The site on the YopX protein domain-containing protein from Campylobacter concisus poses two chemical problems at once. A helix presents greasy side chains mixed with lysines, while a neighboring loop presents aromatic rings, acidic groups and backbone available for hydrogen bonding. A binder has to cover the nonpolar surface without leaving the polar groups stranded. All structures here are models, and every statement about binding is a prediction drawn from the modeled interface rather than a measurement.

The target sequence is MTLEEKIEVIKAFSEGKPIEVYNEDEDVWETKIYDYWNFEEGKYRKKPEAAAKFKAGDVLLAKKDEHQANPTRFEVTDIKLGHYCFKDHLGAPIIDVDKNYINERDVLWFFEGKTIYGDKWSILCDLSRQRIPNMEELYKRQSDAIVWQPIYSIGFKLKEN

The starting 86-residue minibinder is MSEEELKKFEEHKKEVVAELKELVEKNPPEEIDKFANFAAKNAEKFAKELGLKPKSEEFDFAEMLAQQGLLAELVELLEEKIKEEQ

Computed backbone of the complex, before any changes:
């Protein structure tokens, strides 16, 4: 490792980022603990971030909660030390969340439409479940002042492949 | 850590950083193992001087905090030294 690479690894470690050391005997990378350094014989790296499936700002649902009324919504606030951090909920490991959770934008909901003409709201039921629209879909919407919202009390359905 | 323990940490850090600075000044930056291990040893000493139970969560946390702080100072010293040699 170059001196510059060594400094970068030490800097990352000092910032609380996970560092790995290579175990040649088992051909695996292991998490470095707060022990000594040996750059002459040891190989060190910043732990590759498992590409976290979700990011800060995403709102997640547990897949097991399919069809449940008012499913818990987990807002991702940060990703630290191999974990998602949630607003008002305990954090959880990336591996578990990526496997068992899904973005609320990627599930199917029933939606209600509310108009704001004359400061009134009306509820329209859509009989088909849809995912939360993205910005491109918003440009295709009617020009009417209708705000579409998921009917959380009915729950969501997971997409079939 | 208590407020008193944090004060002791800051005093310990100042003493160790002064020694670390001398170590970095007297040796080439390529001896980075020596500098980093000086920090690691002093972080362990700090946790022991607090009287924390070895291998406890409190001990590990104090050692972690101390080493992170000392290594951050080491990185600054090394980056500064490398710039001066350019």

The binder meets the site mainly with its second and third helices. Each step is compared with the parent, the best design up to that point.

With tyrosine in place of Asp33 in the binder's second helix and methionine in place of Ala72 in its third, predicted affinity decreases sharply. Asp33 hydrogen bonds to the backbone of target Phe39 and packs against that residue, whereas the tyrosine only grazes it. Met72 makes fuller contact with target Ser14. The lost hydrogen bond is a plausible cause, though the substitutions are not tested separately.

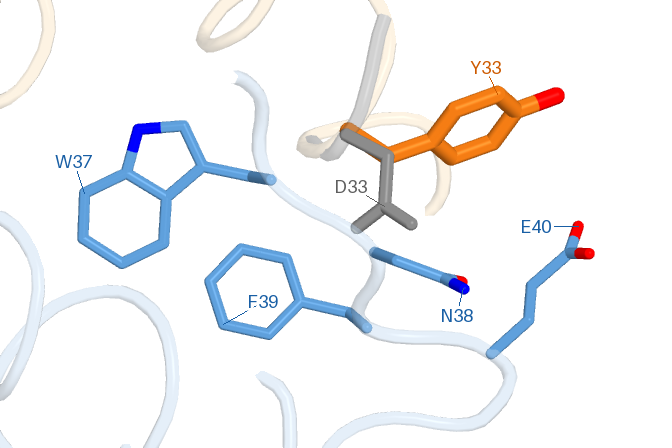
Tyrosine in place of Asp33 by target Trp37, Asn38, Phe39 and Glu40, with the old side chain gray, the new one orange and target residues blue. Only one of the repeated predictions is pictured each time, with dashes for its possible hydrogen bonds; the text goes by what most predictions agree on, which may be fewer bonds.

Valine in place of Glu30, in a binder loop, is predicted to be neutral. Both side chains merely brush target Leu3, so the added hydrophobicity finds little to bury.

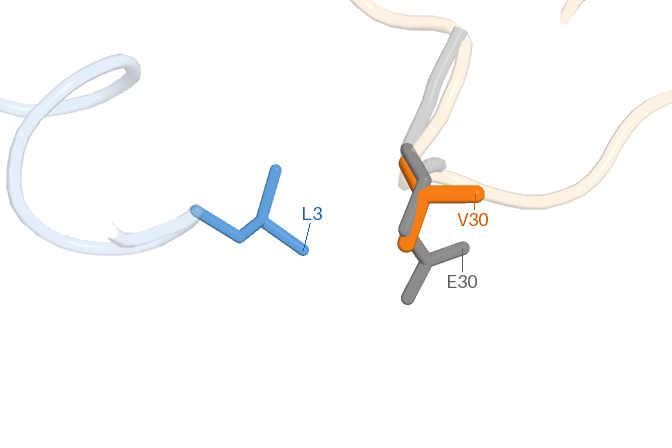
Valine in place of Glu30, with target Leu3.

Alanine in place of Ile32, in the second helix, leaves computed binding about the same. Isoleucine rests against target Leu3, Lys6, Ile7 and Ile10; alanine only skims Ile10 and Phe39. Binder Met64 also loses target Tyr34. New contacts may compensate: the backbone of binder Glu30 hydrogen bonds to target Lys6, and binder Asp33 and Leu71 reach target Trp37 and Ser14, respectively.

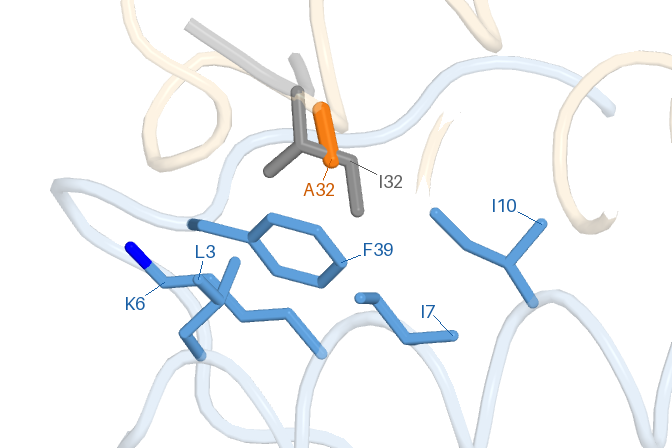
Alanine in place of Ile32, with target Leu3, Lys6, Ile7, Ile10 and Phe39.

Tryptophan in place of Met64 and aspartate in place of Val75, both in the third helix, are expected to hurt badly. In the parent, Met64 lies against target Tyr34, and Val75 against Ile10 and Lys11. The variant cannot be placed on the target with confidence. A bulky ring may not fit, or a carboxylate may be costly to bury beside Ile10.

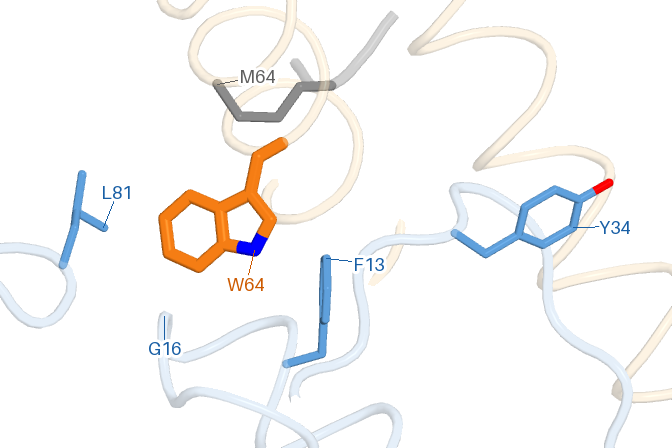
Tryptophan in place of Met64, with target Phe13, Gly16, Tyr34 and Leu81.

Glycine in place of Ala40 in the second helix, with methionine in place of Leu78 in the third, is predicted to be neutral. Glycine gives up a marginal contact with target Asp35, and methionine covers target Ile7 as leucine does. Elsewhere, binder Ile32 and Asp33 gain packing on the target loop, while binder Glu63 comes close to the like charge of Asp35.

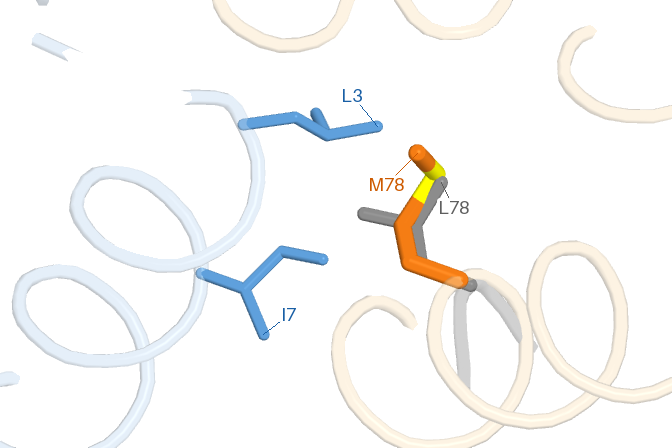
Methionine in place of Leu78, with target Leu3 and Ile7.

Predicted affinity holds steady with tyrosine in place of Pro29 in the binder's loop. Either ring sits against target Leu3. Binder Ile32 loses touch with Leu3 and Ile7, which again suggests that its packing there is dispensable.

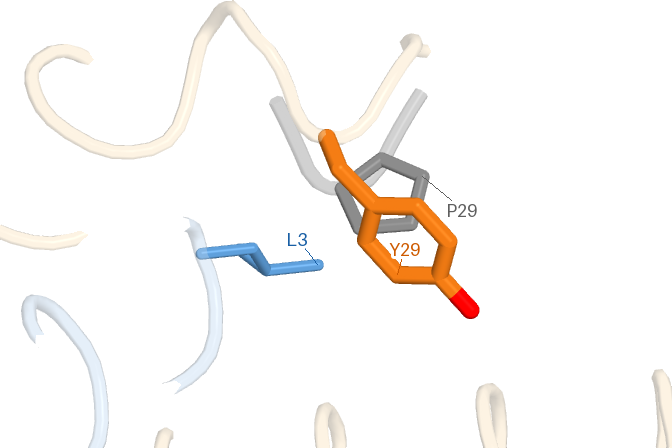
Tyrosine in place of Pro29, with target Leu3.

Arginine in place of Ile32 is expected to reduce affinity greatly, and no reliable bound arrangement emerges. Since alanine is tolerated, lost isoleucine packing is an unlikely explanation. More probably, a long cationic side chain cannot be accommodated among target Leu3, Ile7 and Ile10, with the positive charge of Lys6 alongside.

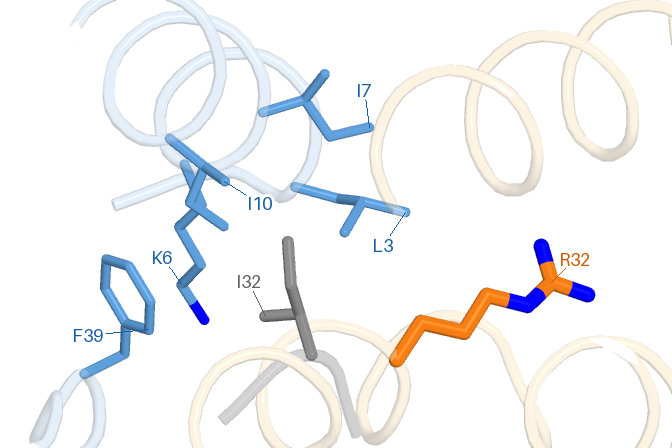
Arginine in place of Ile32, with target Leu3, Lys6, Ile7, Ile10 and Phe39.

Glutamine in place of Leu71, in the third helix, is expected neither to help nor to hurt. It keeps leucine's contacts with target Ile10 and Phe13 but loses Trp37. Its methylene groups may supply enough nonpolar surface to stand in.

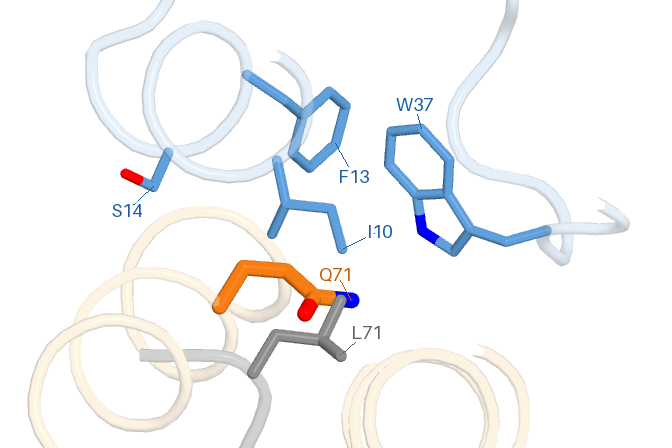
Glutamine in place of Leu71, with target Ile10, Phe13, Ser14 and Trp37.

Computed binding goes down with histidine in place of Asn37 in the second helix and arginine in place of Gln68 in the third. Histidine retains target Tyr36 but loses asparagine's packing and backbone hydrogen bond with Trp37. Arginine extends glutamine's contact with target Ser14 to Phe13 and Gly16, bonding to the Phe13 backbone. Meanwhile, binder Asp33 trades its bond to the Phe39 backbone for a salt bridge with target Lys6 and sits near the like-charged Glu40. The losses along the target loop appear to outweigh the gains.

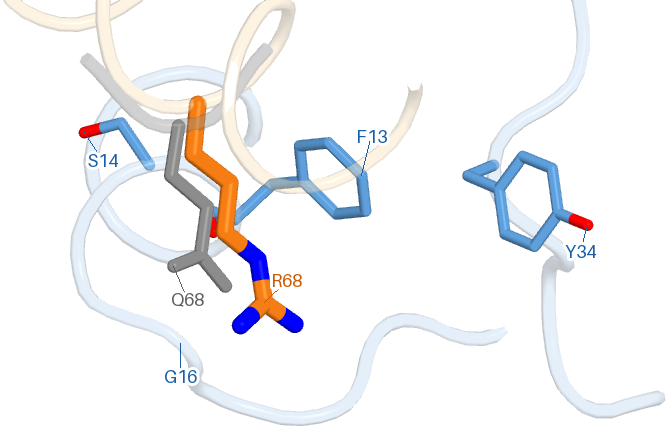
Arginine in place of Gln68, with target Phe13, Ser14, Gly16 and Tyr34.

Phenylalanine in place of Leu71 together with tyrosine in place of Ala72 is predicted to be deleterious. Phe71 keeps target Ile10, Phe13 and Trp37 and adds Ser14, which Tyr72, like alanine, hardly reaches. However, binder Pro29 loses target Leu3, and Asp33 approaches the negative charge of target Glu40. The added bulk may shift how the binder sits.

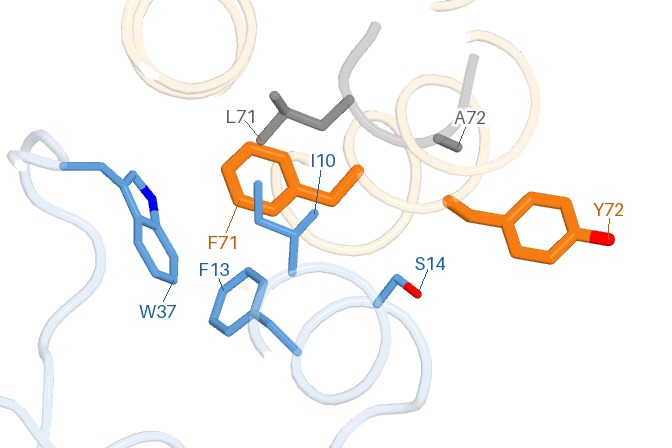
Phenylalanine in place of Leu71 and tyrosine in place of Ala72, with target Ile10, Phe13, Ser14 and Trp37.

Phenylalanine in place of Leu52 has no appreciable effect on predicted affinity. This binder loop position makes no lasting contact with the target in either form.

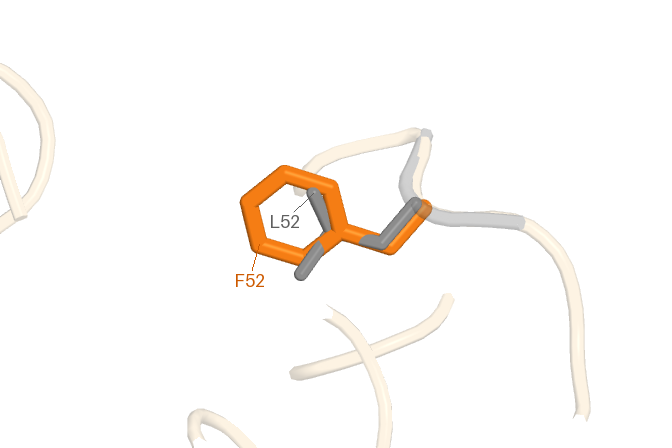
Phenylalanine in place of Leu52, with no target residue near enough to draw.

Lysine in place of Ala72 is predicted to be neutral. The longer side chain turns a glancing contact with target Ser14 into real packing, which apparently adds little.

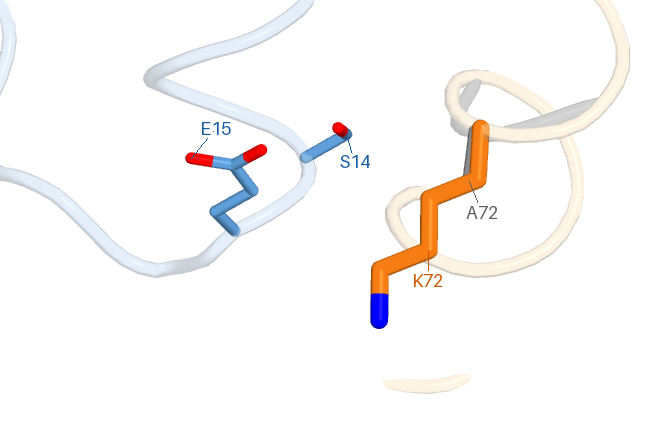
Lysine in place of Ala72, with target Ser14 and Glu15.

With leucine in place of Lys34 in the second helix and leucine in place of Glu85 in the third, predicted affinity increases. This design becomes the parent. Neither position engages the target before or after, but binder Asp33 gains a hydrogen bond to the backbone of target Glu40, despite lying near its carboxylate. Any benefit is probably indirect, perhaps through the positioning of Asp33.

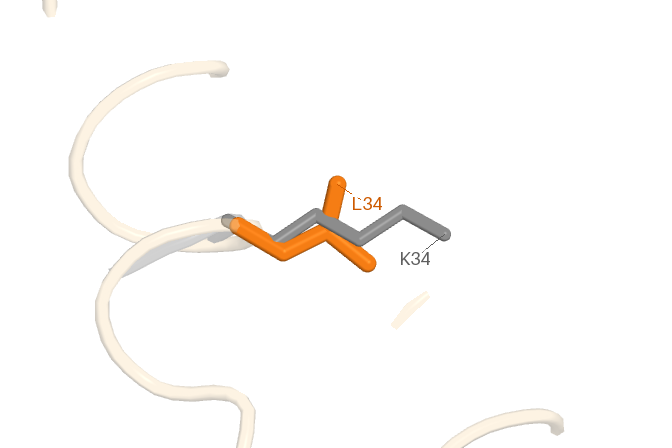
Leucine in place of Lys34, with no target residue near enough to draw.

The next step puts histidine in place of Asn27 and glycine in place of Lys55 in the binder's loops, with isoleucine in place of Ala62 and valine in place of Glu63 in its third helix. Together they are expected to enhance affinity, and all are carried forward. Only position 63 meets the target: valine packs against Tyr34, which glutamate just grazes. Binder Gln67 also gains a hydrogen bond to the Tyr34 backbone. A nonpolar group plausibly suits this ring better than an acid near target Asp35, although no substitution can be credited alone.

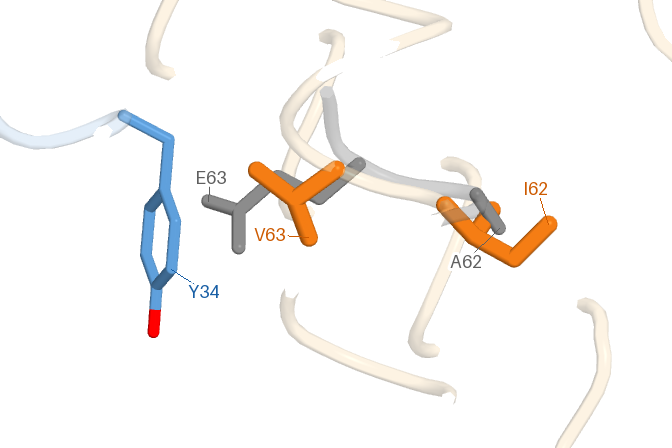
Valine in place of Glu63 and isoleucine in place of Ala62, with target Tyr34.

Computed binding goes up with alanine in place of Leu65, in the third helix, and the substitution joins the parent. Neither side chain has a steady contact with the target, so the contacts do not explain the result.

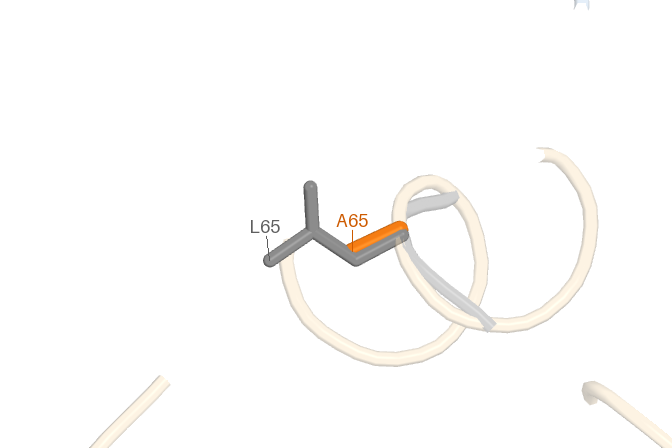
Alanine in place of Leu65, with no target residue near enough to draw.

Asparagine in place of Asp33 with tyrosine in place of Val63 is expected to hurt. The parent's Asp33 packs against target Asn38 and Phe39 and bonds to the backbone of Phe39 and Glu40. Asparagine removes the charge repulsion with Glu40, but loses that packing and bonds to the Asn38 and Phe39 backbone instead. Tyr63 still covers target Tyr34, and binder Glu44 gains a hydrogen bond to target Tyr36, yet binder Met64 loses target Phe13 and Ile33. Either the altered hydrogen bonding or displacement by the larger ring could be responsible.

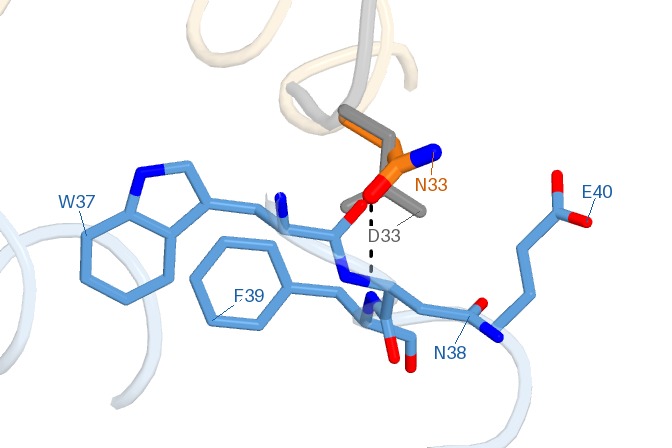
Asparagine in place of Asp33, with target Trp37, Asn38, Phe39 and Glu40.

The best design overall carries His27, Leu34, Gly55, Ile62, Val63, Ala65 and Leu85. Its modeled interface is confident, and its predicted affinity is far higher than the starting design's.

Its sequence is MSEEELKKFEEHKKEVVAELKELVEKHPPEEIDLFANFAAKNAEKFAKELGLKPGSEEFDFIVMAAQQGLLAELVELLEEKIKELQ

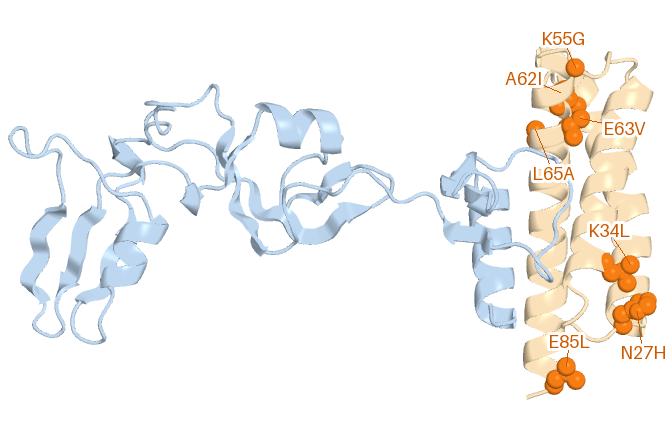
The final complex, with the target pale blue, the binder pale orange and side chains that differ from the start as orange spheres.

Along the target helix, the predictions favor nonpolar side chains of moderate size: binder Pro29, Ile32, Leu71, Val75, Leu78 and Ile82 cover the strip formed by target Leu3, Ile7, Ile10 and Phe13. There is some latitude, since alanine at 32 or glutamine at 71 is tolerated. At the polar margin, binder Glu79 pairs with target Lys11, and Gln68 bonds to the Phe13 backbone.

Along the target loop, they favor compact polar side chains that reach the backbone: binder Asp33 for Phe39 and Glu40, Asn37 for Trp37, and Gln67 for Tyr34. Nearby, binder Val63 packs against target Tyr34, Asp60 hydrogen bonds to it, and Met64 covers target Phe13 and Ile33.

The clearest thing to avoid is arginine at binder position 32. Replacing Asp33 or Asn37, putting large aromatics at 63, 64, 71 or 72, and placing an acid at 75 also accompany weaker predicted binding, though only in combined substitutions. Positions away from the interface are worth varying too, since changes there can raise predicted affinity without touching the target.